Scientist: The surface this nanobody covers is a patch of helices, strands and loops on a bacterial DNA-binding PadR family transcriptional regulator.

The target is: MDGLGRFAEPSVLILTSLAGGPKHGYALIKDIEGLAGTVVGPGTLYAALSRLQKSRLIEALPEEERRRPYQITPTGVQALRTYLEQARQVSTVGLKRLTAFA

The starting binder is: QLQLVESGGGLVQAGGSLRLSCTASGSSEYMGWFRQGPGKEREFVASISTGTGTIQYADSVKGRFTISRDNAKNTLYLQMNSLKSEDTAVYYCAALYWPRGGQLQIHWGKGTRVTVSS

Computed backbone of the complex, before any changes:
């Protein structure tokens, strides 16, 4: 494990994945692994989904074939966009300051 | 392409009421209202999920504003009661959807101005 911990919070990764469309839990895990290279365990995923649902950043859709899809809500989109804009600013500044080491 | 046409904005005294309408020419997973006040960023007001019917409100309007939808007319309404000067803004109808094989899209109306005078 590197000294910086995981790349991003599970909640942010879930919202990013759901910006691509509604998904059930297994599809979320697969998409996050492809997106960020991060393996999110089912327990961690479920805890983050519960938190996001309580905050109304996502909603559960009607169950299909014993799987429950989730969908990002408009407030979830706004929260994600705000977070990603801030992260992009920090990333841009950080990489610019590291130009001397490239 | 999805088209949104808003109406219903105007000048109203504080404590008064106003009803906004938005007619859509297509389908979406969410429809809602955002607003932009003078010198402020656009902010969420209210939304309705077209699939589940779930409604969300910004805390600042909860209890005063009511969002509804007429499915037959594909029209979204925002009933605004107990208006305050802080509600002065351009109100935008918005539709959120995923095109086939694509990522989330947000389509915005042109906006309708609401001015609340004291």
């Amino acid at each position: 494990m590197d000294g910086l911990g995981r790349f991003a919070e599970p909640s942010v990764l879930i919202l990013t994945s759901l910006a691509g469309g509604p998904k059930h839990g297994y599809a979320l895990i697969k998409d996050i692994e492809g997106l960020a290279g991060t393996v999110v365990g089912p327990g961690t995923l479920y805890a983050a989904l519960s938190r996001l649902q309580k905050s109304r950043l996502i909603e559960a859709l009607p169950e299909e074939e014993r799987r429950r899809p989730y969908q990002i809500t408009p407030t979830g989109v706004q929260a994600l966009r705000t977070y990603l804009e801030q992260a992009r600013q920090v990333s841009t500044v950080g990489l610019k300051r590291l130009t001397a080491f490239a | 392409q999805l088209q949104l046409v808003e109406s219903g904005g105007g000048l109203v005294q504080a404590g008064g009421s106003l009803r906004l309408s938005c007619t859509a020419s297509g389908s979406s997973e969410y429809m809602g209202w955002f607003r932009q006040g003078p010198g402020k960023e656009r902010e969420f007001v209210a939304s309705i999920s077209t699939g589940t019917g779930t409604i969300q409100y910004a805390d600042s309007v909860k209890g005063r504003f009511t969002i509804s939808r007429d499915n037959a007319k594909n029209t979204l309404y925002l009933q605004m009661n107990s208006l305050k000067s802080e509600d002065t803004a351009v109100y935008y109808c918005a539709a959120l959807y995923w095109p086939r094989g694509g990522q989330l899209q947000i389509h915005w109306g042109k906006g309708t101005r609401v001015t609340v005078s004291s």

How do the variants compare?

Colleague: Every structure and outcome here is a computed prediction, with no assay behind it. Each variant is compared with the baseline, the best design so far. Numbering is sequential along each chain, not by an antibody scheme.

Scientist: Binder E29 rests against target Q71, and binder Q103 grazes target A19. What about E29G with Q103Y?

Colleague: The pair is expected to make little difference, so the baseline stays. Y103 settles on target G20, while G29 hardly reaches Q71 and two hydrogen bonds disappear elsewhere. Gains and losses may cancel.

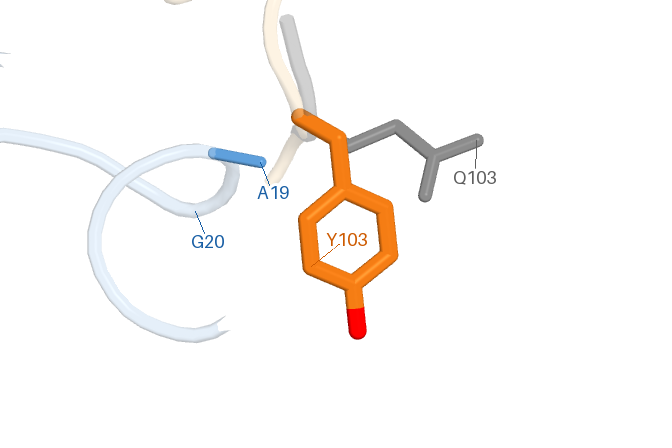
Q103Y near target A19 and G20, with the old side chain gray, the new one orange and target residues blue. Throughout, dashed lines are the polar contacts of just the one model drawn; some don't hold up in repeat predictions, and the text doesn't count them.

Scientist: Binder S49 hydrogen-bonds to E59 on a target strand. What does S49F do?

Colleague: It is expected to hurt. No reliable pose emerges, but phenylalanine has no hydroxyl to offer the carboxylate and may be too bulky.

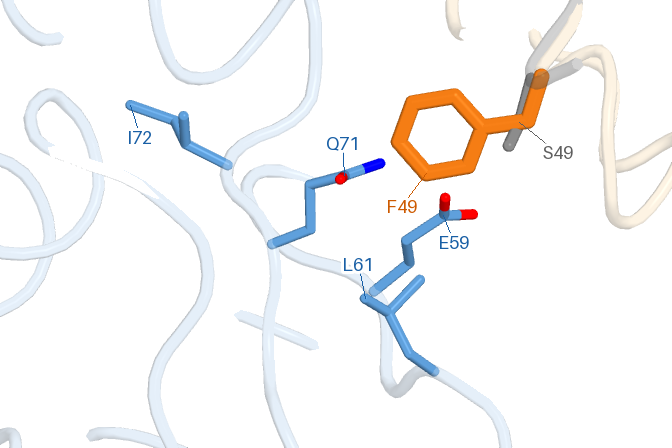
S49F overlaid on the baseline pose, near target E59, L61, Q71 and I72.

Scientist: And Q103N alone, where the glutamine skims target A19?

Colleague: That is expected to help greatly, and it becomes the baseline. The shorter amide only brushes target A19 and G20, so the contacts don't explain the gain.

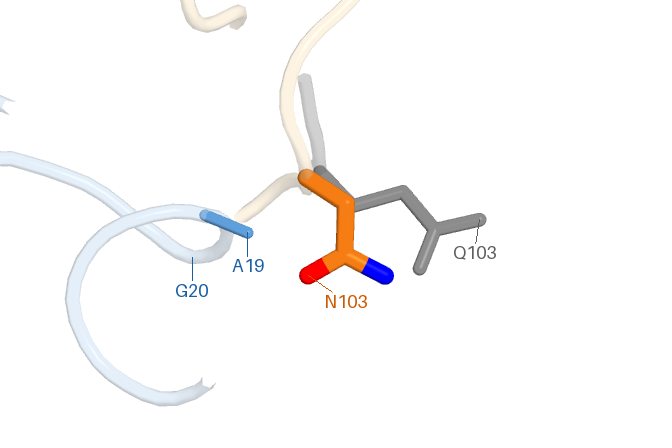
Q103N beside target A19 and G20.

Scientist: What about E29N with Q105I? Binder E29 leans on target Q71, while Q105 has no lasting partner.

Colleague: Together they are expected to help, and both carry forward. N29 hydrogen-bonds to Q71, and binder I55 and Q56 gain contacts with target R56. The new amide bond may contribute, though neither replacement is isolated.

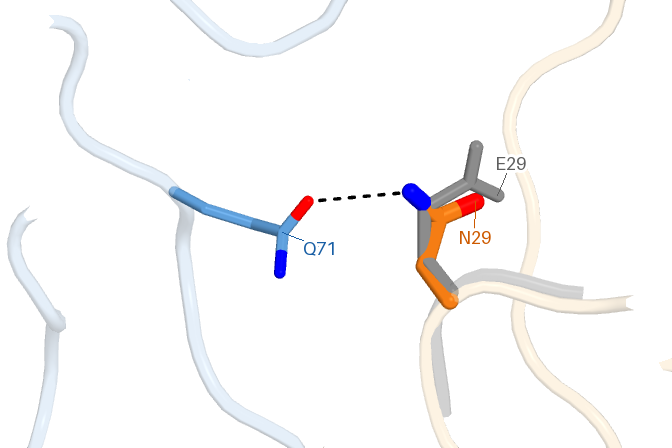
E29N beside target Q71.

Scientist: Binder S47 sits against target P74, and binder I106 just reaches target V77. How do S47E and I106L fare?

Colleague: They are expected to hurt badly. The binder has no dependable placement. Burying a charge beside proline could be costly, but I106L may share the blame.

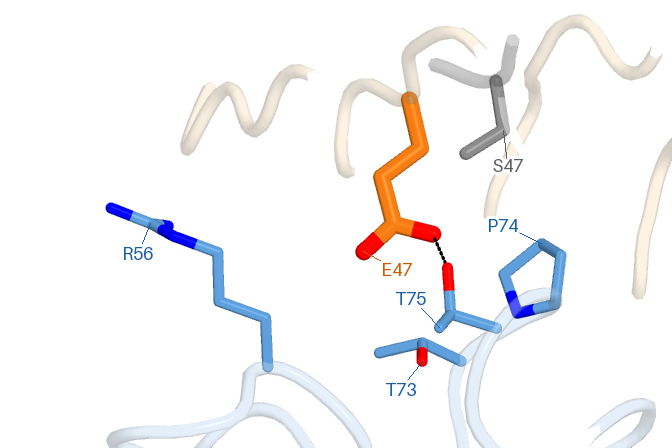
S47E with target R56, T73, P74 and T75.

Scientist: Would S47F suit that spot against P74?

Colleague: It is expected to hurt. The ring lies on target T73 and P74, but binder Y30 loses its bond to target E59, and binder F44 loses contacts with target P74 and Q78. The bulk probably displaces its neighbours.

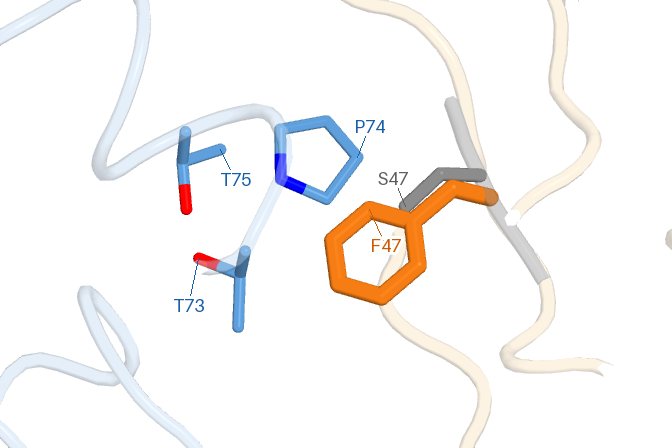
S47F with target T73, P74 and T75.

Scientist: Binder Y30, in the first binding loop, spans target Q71 to P74 and hydrogen-bonds to E59, Q71 and the I72 backbone. What about Y30N?

Colleague: This replacement is expected to hurt severely. No convincing pose results. Asparagine is presumably too short to bridge both target strands.

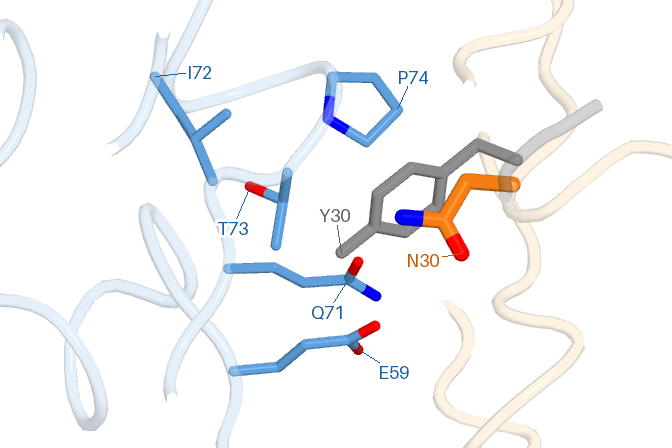
Y30N with target E59 and Q71 through P74.

Scientist: Binder Q56 touches target R56 and T75, hydrogen-bonding to the R56 backbone and to T75. What happens with Q56Y?

Colleague: Tyrosine is expected to hurt. It rests on target R56 and T73 and bonds to E59, but both original hydrogen bonds go, as does the contact of binder F44 with T75. That seems a poor trade.

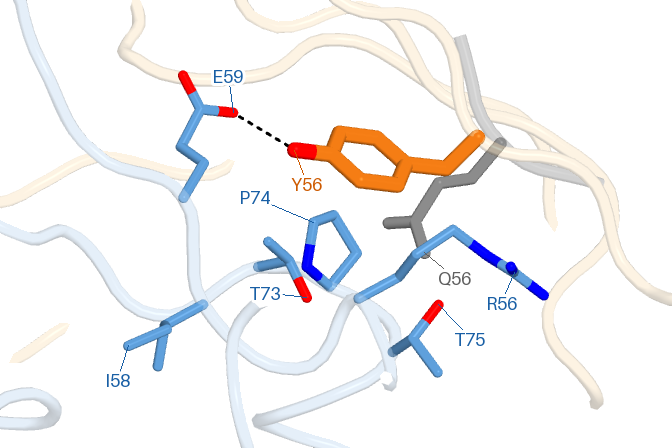
Q56Y among target R56, E59, T73 and T75.

Scientist: In the binder's third loop, L104 touches target V77 and shares a backbone hydrogen bond with target A19. And L104V?

Colleague: It is expected to help, and joins the baseline. Valine keeps both contacts and also nestles against A19. Binder F34, R42 and I106 gain contacts with target P74, Q78 and V77 respectively, though binder Y30 lets go of I72, and F44 of P74. The shorter side chain may let the binder settle closer to the helices.

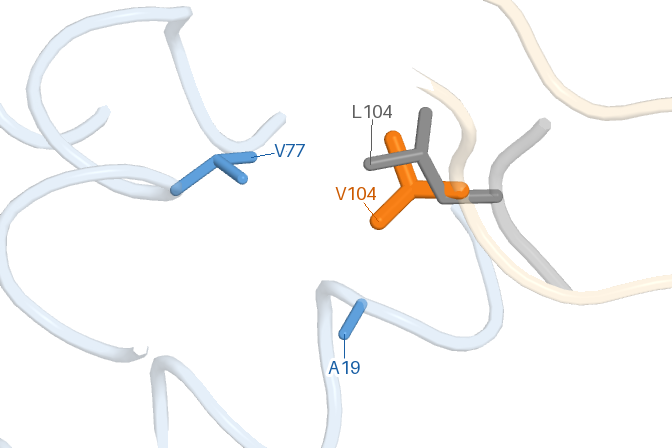
L104V with target A19 and V77.

Scientist: What about Q56D with W98T? Binder Q56 still meets target R56 and T75. Binder W98 bonds to the target's A19 backbone and covers G21, P22, Q71 and I72.

Colleague: The combination is expected to hurt greatly. D56 forms a salt bridge with R56 but drops the T75 bond, and T98 retains only P22. The charge pair apparently cannot repay those losses.

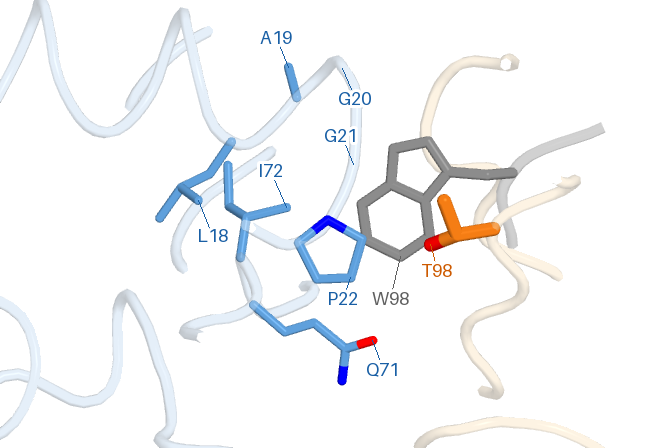
W98T with target L18 through P22, Q71 and I72.

Scientist: Binder Y30 now bonds to target E59 and Q71 and also rests on T73 and P74. How does Y30H compare?

Colleague: Histidine is expected to hurt a great deal. It keeps T73 and P74 but makes neither hydrogen bond, and binder T54 and Q56 lose theirs too. A ring alone seems insufficient without tyrosine's reach and hydroxyl.

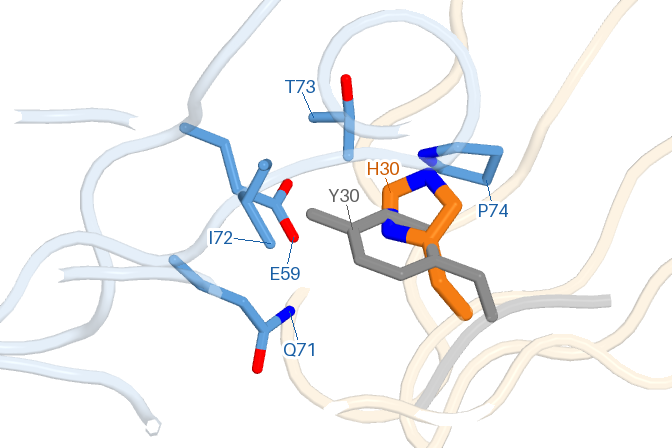
Y30H with target E59 and Q71 through P74.

Scientist: And W98Y, where the tryptophan links the target's A19 backbone and adjoining loop to a strand?

Colleague: It is expected to hurt substantially. Tyrosine touches target P22, Q71 and I72 and bonds to the I72 backbone, but leaves A19 and G21. The larger indole and its NH probably fit both sides better.

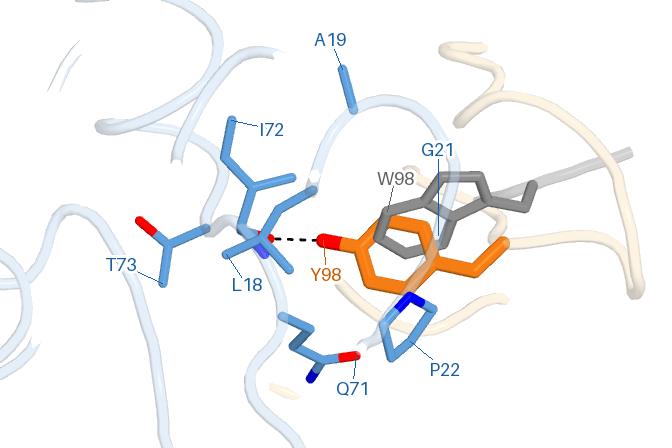
W98Y with target A19, G21, P22, Q71 and I72.

Scientist: Binder G102 lightly brushes target G20. What does G102Y bring?

Colleague: That one is expected to hurt. The ring scarcely reaches target A19 and G20, and binder W98 gains contact with A19, so the contacts leave this unexplained. The loop may need glycine's flexibility.

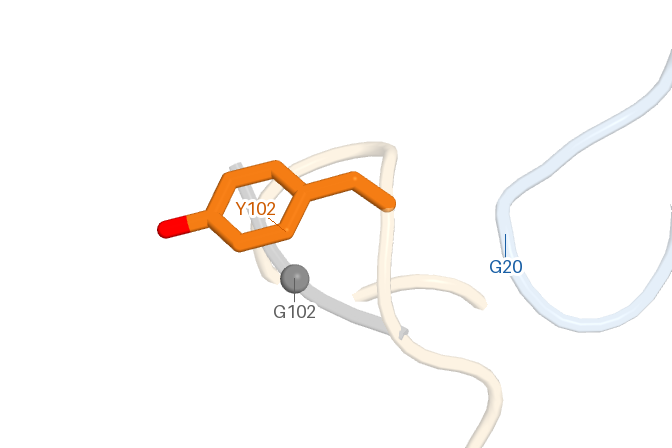
G102Y near target G20.

Scientist: Binder N29 hydrogen-bonds to target Q71. What about N29D?

Colleague: Aspartate is expected to hurt. The bond fades to a glancing contact. Since the two side chains are similar in size, a neutral amide that can donate a hydrogen bond seems preferable.

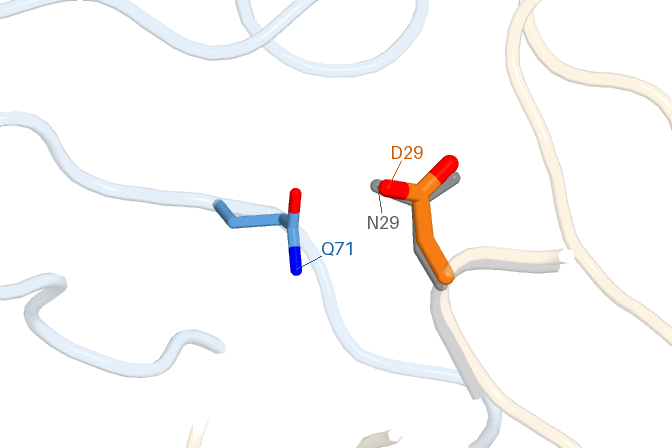
N29D beside target Q71.

Scientist: How does Q56Y fare now that the baseline carries V104, with the glutamine still touching target R56 and bonding to T75?

Colleague: Here it is expected to hurt badly. The ring moves onto target E59, binder N29 loses its bond to Q71, and binder Y30 loses both of its own. The bulk probably shifts the binder away from that polar network.

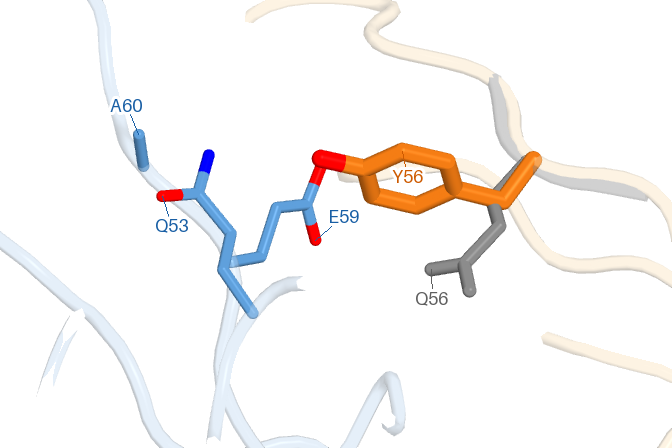
Q56Y near target Q53, E59 and A60, with the old binder overlaid on the new pose.

Scientist: Binder L96 lies against P74 and V77 on a target helix. What about L96I?

Colleague: It is expected to hurt sharply. Isoleucine touches the same residues, so the contacts offer no explanation. Branching nearer the backbone might strain the loop.

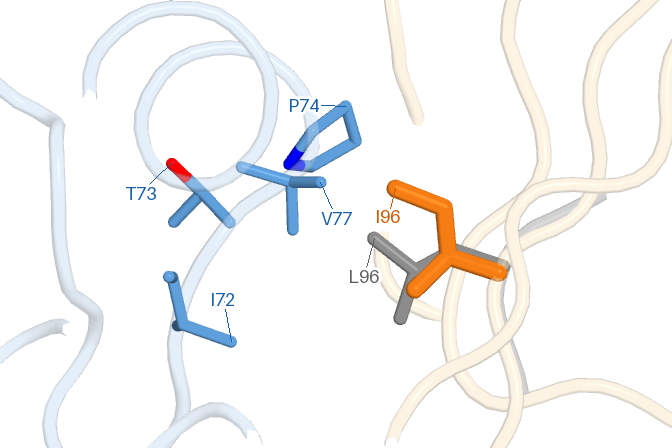
L96I with target I72, T73, P74 and V77.

Scientist: And Y30L with W98V? Binder Y30 bonds to target E59 and Q71, and binder W98 to the target's A19 backbone.

Colleague: These are expected to hurt severely. No trustworthy pose emerges. Removing two broad rings and their hydrogen bonds likely strips the interface's centre, though their shares can't be separated.

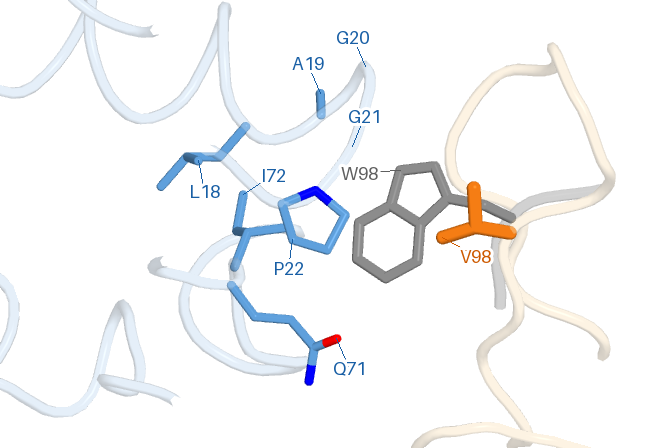
W98V overlaid on the baseline pose, near target L18 through P22, Q71 and I72.

Scientist: Which design ranks best overall?

Colleague: The one carrying E29N, Q103N, L104V and Q105I. Its interface is confidently modelled, and it is predicted to bind far better than the start.

Its sequence is: QLQLVESGGGLVQAGGSLRLSCTASGSSNYMGWFRQGPGKEREFVASISTGTGTIQYADSVKGRFTISRDNAKNTLYLQMNSLKSEDTAVYYCAALYWPRGGNVIIHWGKGTRVTVSS

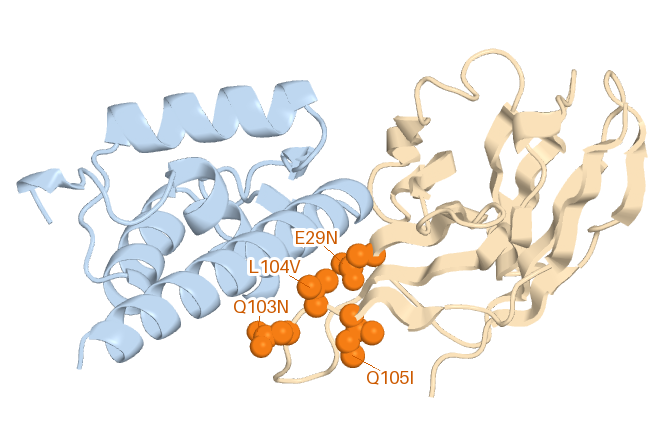
The whole final complex, target pale blue and binder pale orange, with side chains that differ from the start as orange spheres.

Scientist: So what does this target want from a binder?

Colleague: The predictions favor two specific aromatics on the binder: Y30, bonding to target E59 and Q71, and W98, reaching from the target's A19 backbone to I72. Neutral polar binder residues surround them, with N29 meeting target Q71, T52 and T54 meeting E59, and Q56 meeting T75. The target's hydrophobic P74 and V77 are covered by binder F34, L96, V104 and I106, where shape matters: leucine is preferred at 96 and valine at 104. Asparagine is strongly favored at binder 103, for reasons the contacts don't reveal.

They argue against bulky rings at binder 47, 49, 56 and 102, aspartate at 29, and smaller substitutes for Y30 or W98, even aromatic ones.